# Side-chain choices in an antibody Fv against a terminase small subunit

The target is the terminase small subunit from Lambovirus.

Target sequence: MALIDDVKAALPGDMPSWTDQYIEEQIADGKTLAGMLASAWQQKATKLYALVDVSESGSSRNMSGVYKNALELARYWKEIADKEEDRATVGRPRSRVHKAVRV

Starting Fv, numbered sequentially along each chain: VH: QVQLVQSGAEVKKPGASVKVSCKASGYTFTSHFINWVRQATGQGLEWMGWILPGRGITGYAQKFQGRVTMTRNTSISTAYMELSSLRSEDTAVYYCARAPGPGFINGFDYWGQGTTVTVSS VL: QSVLTQPPSVSAAPGQKVTISCSGSSSNIGGRRVSWYQQLPGTAPKLLIYDNNKRPSGIPDRFSGSKSGTSATLGITGLQTGDEADYYCGTEDAITLQYVVFGGGTKLTVL

All structures and binding effects here are computed rather than measured.

## The CDR loops

Variant 1 combines heavy-chain Pro102Trp with light-chain Arg32Tyr and Glu92Asn. In the starting design, our first parent, Pro102 grazes target Trp77. Arg32 hydrogen-bonds to the target backbone at Leu11 and Pro12 and rests against target Gly13, whose backbone bonds to Glu92. Swapped into the parent, these substitutions impair predicted binding. No reliable pose emerges, so lost backbone bonds and tryptophan's bulk are only possible causes.

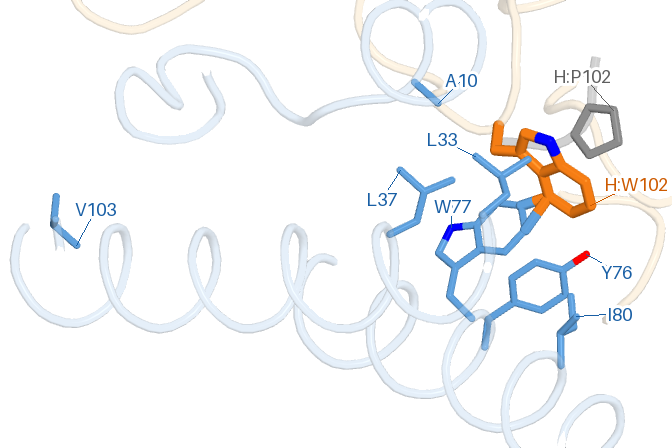
Heavy-chain Pro102Trp, with the old side chain gray, the new one orange, and target residues including Leu37, Tyr76 and Trp77 blue. In every panel, a dashed line is a polar contact in that particular model; the text counts only contacts that most of the models share.

Variant 2 makes heavy-chain Phe33Ala and Gly59Glu. Phe33 lies against target Leu73, and Gly59 just reaches target Asn69. The predicted consequence is weakened binding. The new geometry is uncertain, but alanine may give up a nonpolar contact, or glutamate may not fit where glycine does.

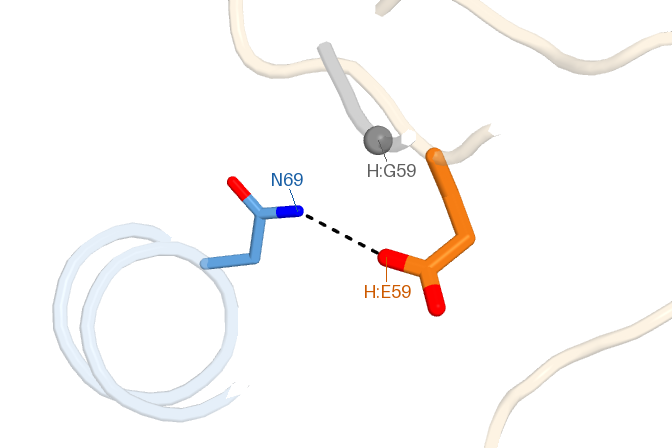
Heavy-chain Gly59Glu beside target Asn69.

Variant 3 carries heavy-chain Arg55Asn with light-chain Arg32Gly and Arg33Glu. Arg55 lies along target Tyr76 and forms a salt bridge with Glu79, Arg32 holds the target's Leu11–Gly13 loop, and Arg33 touches target Ala9. Together, these substitutions in the binding region are predicted to disfavor binding. The complex cannot be placed with confidence, though trading away positive charge plausibly suits this acidic site poorly.

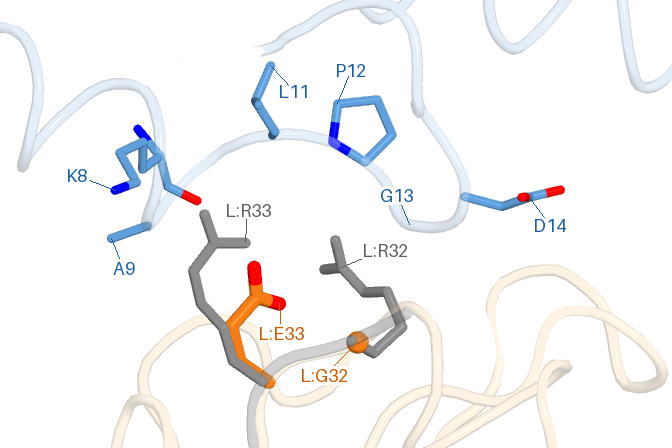
Light-chain Arg33Glu and Arg32Gly, laid onto the parent's pose near target Lys8, Ala9 and Leu11 to Asp14.

Variant 4 pairs heavy-chain Trp50Leu and Ile105Glu. Trp50 covers target Asn69 and Leu73, while Ile105 meets target Trp41. For this variant, the modelled interface binds worse, and the starting design remains the parent. Without a dependable structure, we can only suspect the missing ring or the charge introduced at a nonpolar contact.

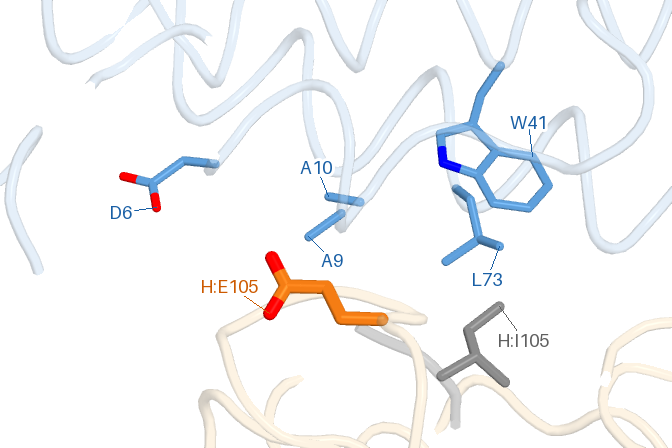
Heavy-chain Ile105Glu, superposed on the parent's pose near target Ala10, Trp41 and Leu73.

## CDR-H2 and CDR-H3 beside the target helices

Variant 5 is heavy-chain Gly54Ala, at a CDR-H2 position with no steady target contact. With this substitution, the binder ends up binding far better in the prediction, and it becomes the parent. Ala54 now sits against target Tyr76. Elsewhere, light-chain Arg32 gains contact with target Asp14, and light-chain Tyr99 leaves target Trp41. The added methyl group probably fills a space beside the Tyr76 ring, and it may also stiffen the loop.

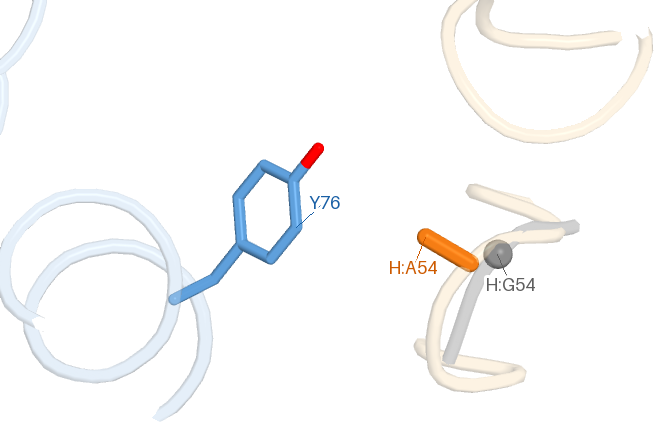
Heavy-chain Gly54Ala beside target Tyr76.

Variant 6 changes CDR-H3 through heavy-chain Pro100Asn and Phe104Arg. Pro100 has no regular partner on the target, and Phe104 touches target Ala9. The variant is predicted to be affinity-enhancing, and both substitutions are carried forward. Arg104 keeps the Ala9 contact and adds a salt bridge to target Asp6, while Asn100 remains unpartnered. Heavy-chain Gln62 loses target Asn62, and light-chain Leu97 loses target Met63. The new charge pair is the likeliest benefit, but neither substitution is tested alone.

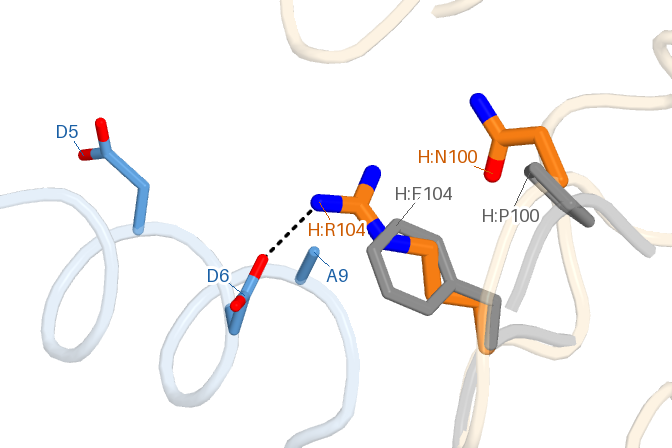
Heavy-chain Phe104Arg and Pro100Asn with target Asp5, Asp6 and Ala9.

Variant 7 is heavy-chain Gly103Met, where the glycine brushes target Ala10, Leu37 and Trp77. Placed in the parent, it severely impairs predicted binding. Yet Met103 contacts target Trp77, light-chain Arg32 gains a hydrogen bond to the backbone of target Pro12, and light-chain Ala94 reaches target Gly13. These contacts do not explain the loss. Perhaps the loop needs glycine's small size or backbone freedom.

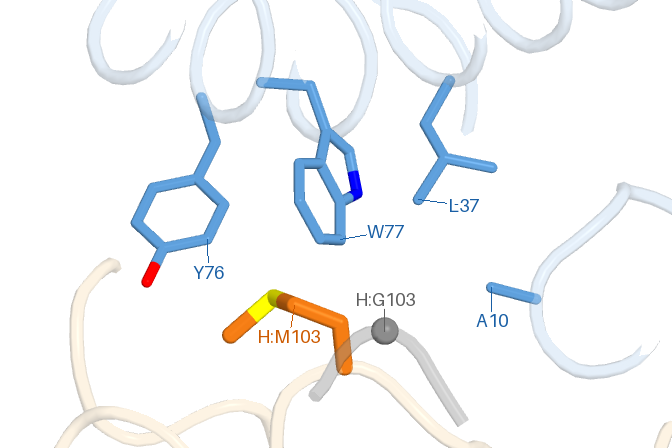
Heavy-chain Gly103Met among target Ala10, Leu37, Tyr76 and Trp77.

## Around target Ala9 and Glu72

Variant 8 combines heavy-chain Ile57Tyr with light-chain Arg33Trp and Leu97Gly. Ile57 touches target Glu72 and Leu73, Arg33 touches target Lys8 and Ala9, and Leu97 touches target Val66. The computed consequence is strengthened binding, so all three enter the parent. Tyr57 retains the Glu72 contact, Trp33 extends its coverage to target Asp5, and Gly97 only skims Val66. Light-chain Tyr50 and Tyr99 also settle against target Met1 and Asn69, respectively. A broad tryptophan ring may cover the target's first helix better, although its share of the gain is not isolated.

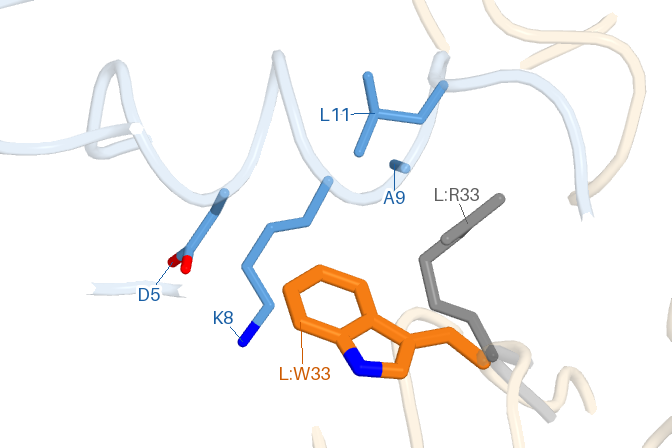
Light-chain Arg33Trp with target Asp5, Lys8, Ala9 and Leu11.

Variant 9 brings together heavy-chain Pro102Met and Arg104Phe with light-chain Lys54Arg. Pro102 lightly touches target Ala10, Leu33 and Trp77. Arg104 pairs with target Asp6 and rests on Ala9, while Lys54, in CDR-L2, forms a salt bridge with target Asp5. These substitutions strongly disfavor predicted binding and leave no trustworthy pose. Losing the Asp6 bridge would fit variant 6, but the other two changes could also contribute.

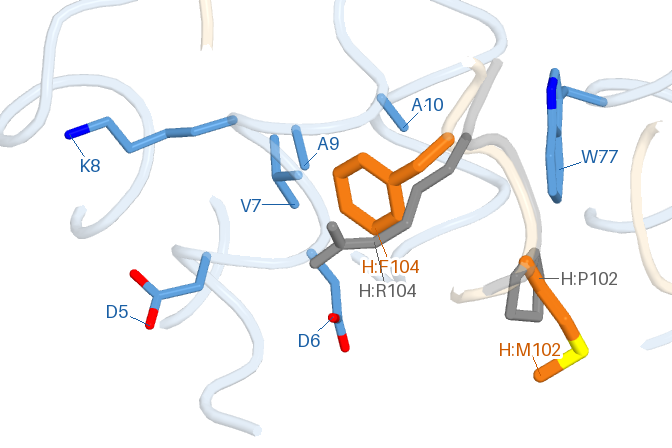
Heavy-chain Arg104Phe and Pro102Met, laid onto the parent's pose near target Asp5 to Ala10 and Trp77.

Variant 10 makes the reversion heavy-chain Tyr57Ile, replacing a ring that lies against target Glu72. For this variant, the modelled interface binds about the same, and the parent keeps tyrosine. Ile57 contacts both Glu72 and Leu73 of the target. Either side chain seems to serve, which suggests that variant 8 owes its gain mainly to one or both light-chain substitutions.

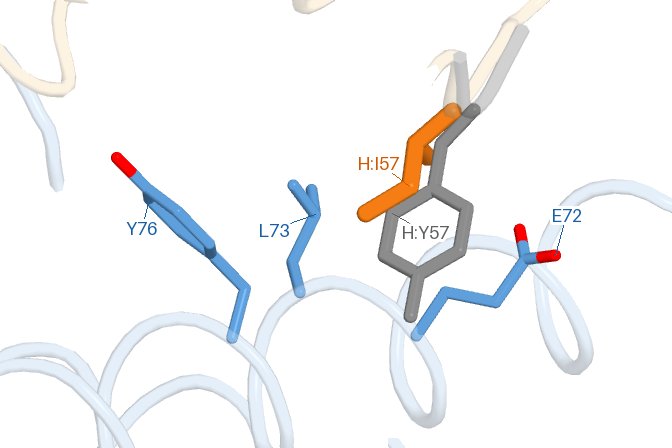
Heavy-chain Tyr57Ile with target Glu72, Leu73 and Tyr76.

Variant 11 pairs heavy-chain Tyr57Asn and Arg104Met. Tyr57 touches target Glu72, and Arg104 engages target Asp6 and Ala9. With this pair, the binder is expected to end up binding far worse. Its placement is unresolved. Methionine is long like arginine but cannot form a salt bridge, which again points toward charge, though the small, polar Asn57 may cost packing too.

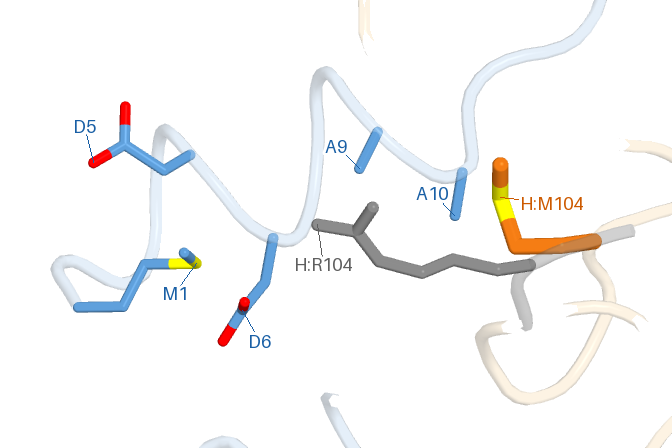
Heavy-chain Arg104Met near target Asp5, Asp6 and Ala9.

## The target's Leu11 loop and neighboring helices

Variant 12 joins heavy-chain Phe33Leu with light-chain Arg32Tyr. Phe33 meets target Leu73, while Arg32 hydrogen-bonds to the backbone of target Leu11 and leans on Gly13. The variant is predicted to be sharply affinity-lowering, with no well-defined pose. Tyrosine may be too rigid to reach the backbone as arginine does, or leucine may fill the phenylalanine's space poorly.

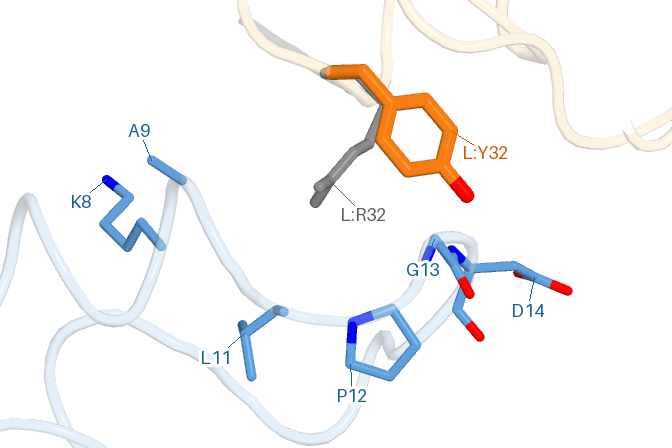
Light-chain Arg32Tyr, superposed on the parent's pose near target Leu11, Pro12, Gly13 and Asp14.

Variant 13 combines heavy-chain Tyr57Ile with light-chain Tyr99Thr. Tyr57 touches target Glu72, and Tyr99, in CDR-L3, both lies against and hydrogen-bonds to target Asn69. Swapped in, the pair leaves predicted binding essentially unaltered, and the parent is retained.

Thr99 has no steady target contact, while Ile57 reaches target Asn69, Glu72 and Leu73. Heavy-chain Phe33 and Trp50 lose target Leu73, and light-chain Arg32 loses target Gly13. However, new hydrogen bonds involving backbone atoms link light-chain Arg32, Ala94 and Ile95 to target Pro12, Asp14 and Lys44, respectively. The gains and losses appear to cancel.

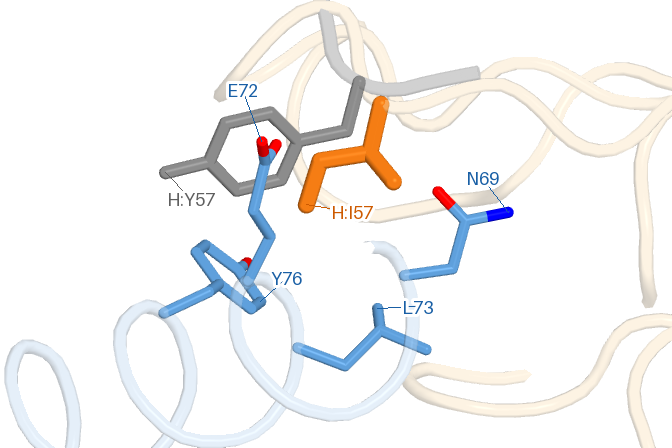
Heavy-chain Tyr57Ile with target Asn69, Glu72, Leu73 and Tyr76.

Variant 14 carries heavy-chain Arg55Lys with light-chain Arg32Gly and Tyr99Ile. Arg55 engages target Tyr76 and Glu79, Arg32 holds target Leu11 and Gly13, and Tyr99 bonds to target Asn69. The predicted consequence is greatly weakened binding, without a credible structure to inspect. Since variant 13 tolerates losing Tyr99, suspicion falls more on the two arginine substitutions, although isoleucine need not behave like threonine.

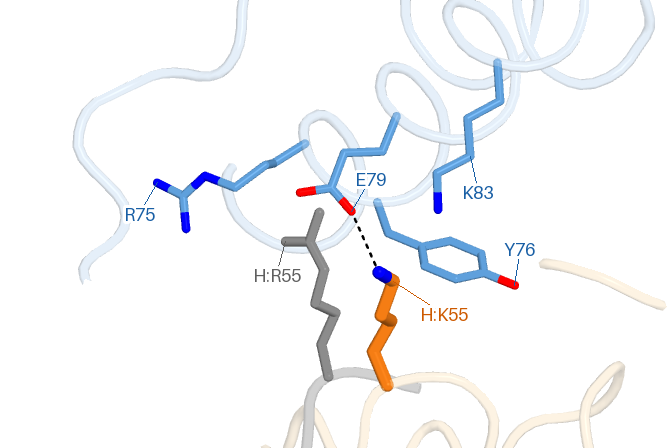
Heavy-chain Arg55Lys with target Arg75, Tyr76, Glu79 and Lys83.

Variant 15 pairs heavy-chain Gly103Arg with light-chain Lys54Tyr. Gly103 grazes target Ala10, Leu37 and Trp77, and Lys54 forms its salt bridge with target Asp5. Within the binding region, these substitutions strongly disfavor modelled binding. No pose is reliable. A large residue at position 103 may be harmful, as in variant 7, and tyrosine cannot replace lysine's charge.

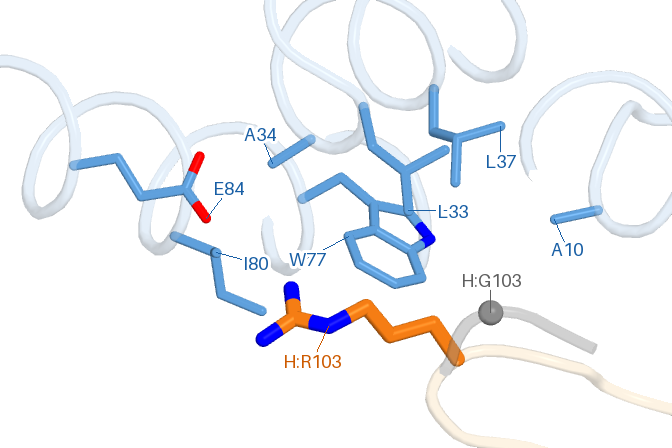
Heavy-chain Gly103Arg near target Ala10, Leu33, Leu37 and Trp77.

## The whole interface

The best design is variant 8, predicted to bind far better than the start, with a confidently modelled interface. It carries heavy-chain Gly54Ala, Ile57Tyr, Pro100Asn and Phe104Arg, plus light-chain Arg33Trp and Leu97Gly.

Final Fv: VH: QVQLVQSGAEVKKPGASVKVSCKASGYTFTSHFINWVRQATGQGLEWMGWILPARGYTGYAQKFQGRVTMTRNTSISTAYMELSSLRSEDTAVYYCARANGPGRINGFDYWGQGTTVTVSS VL: QSVLTQPPSVSAAPGQKVTISCSGSSSNIGGRWVSWYQQLPGTAPKLLIYDNNKRPSGIPDRFSGSKSGTSATLGITGLQTGDEADYYCGTEDAITGQYVVFGGGTKLTVL

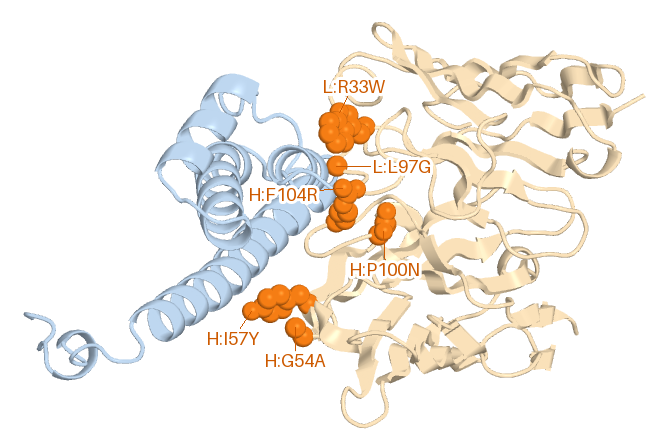
The final complex, with the target pale blue, the binder pale orange, and side chains that differ from the start as orange spheres.

Along the target helix bearing Asn69 to Glu79, the predictions favor close nonpolar packing from heavy-chain Phe33, Trp50, Leu52 and Ala54, with Arg55 pairing with target Glu79. The alanine against target Tyr76 is the clearest single gain. Heavy-chain position 57 accepts tyrosine or isoleucine, and with the latter, light-chain position 99 tolerates threonine.

Near the target's N terminus, they favor positive side chains at heavy-chain 104 and light-chain 54, facing target Asp6 and Asp5. They also favor a broad ring at light-chain 33 and arginine at light-chain 32, which bonds to the target loop's backbone. These preferences rest on combined substitutions and are less certain.

The predictions argue against a large side chain at heavy-chain 103. More tentatively, they argue against enlarging heavy-chain Pro102, shrinking heavy-chain Phe33 or Trp50, adding acidic residues, or removing the positive charges that face this target.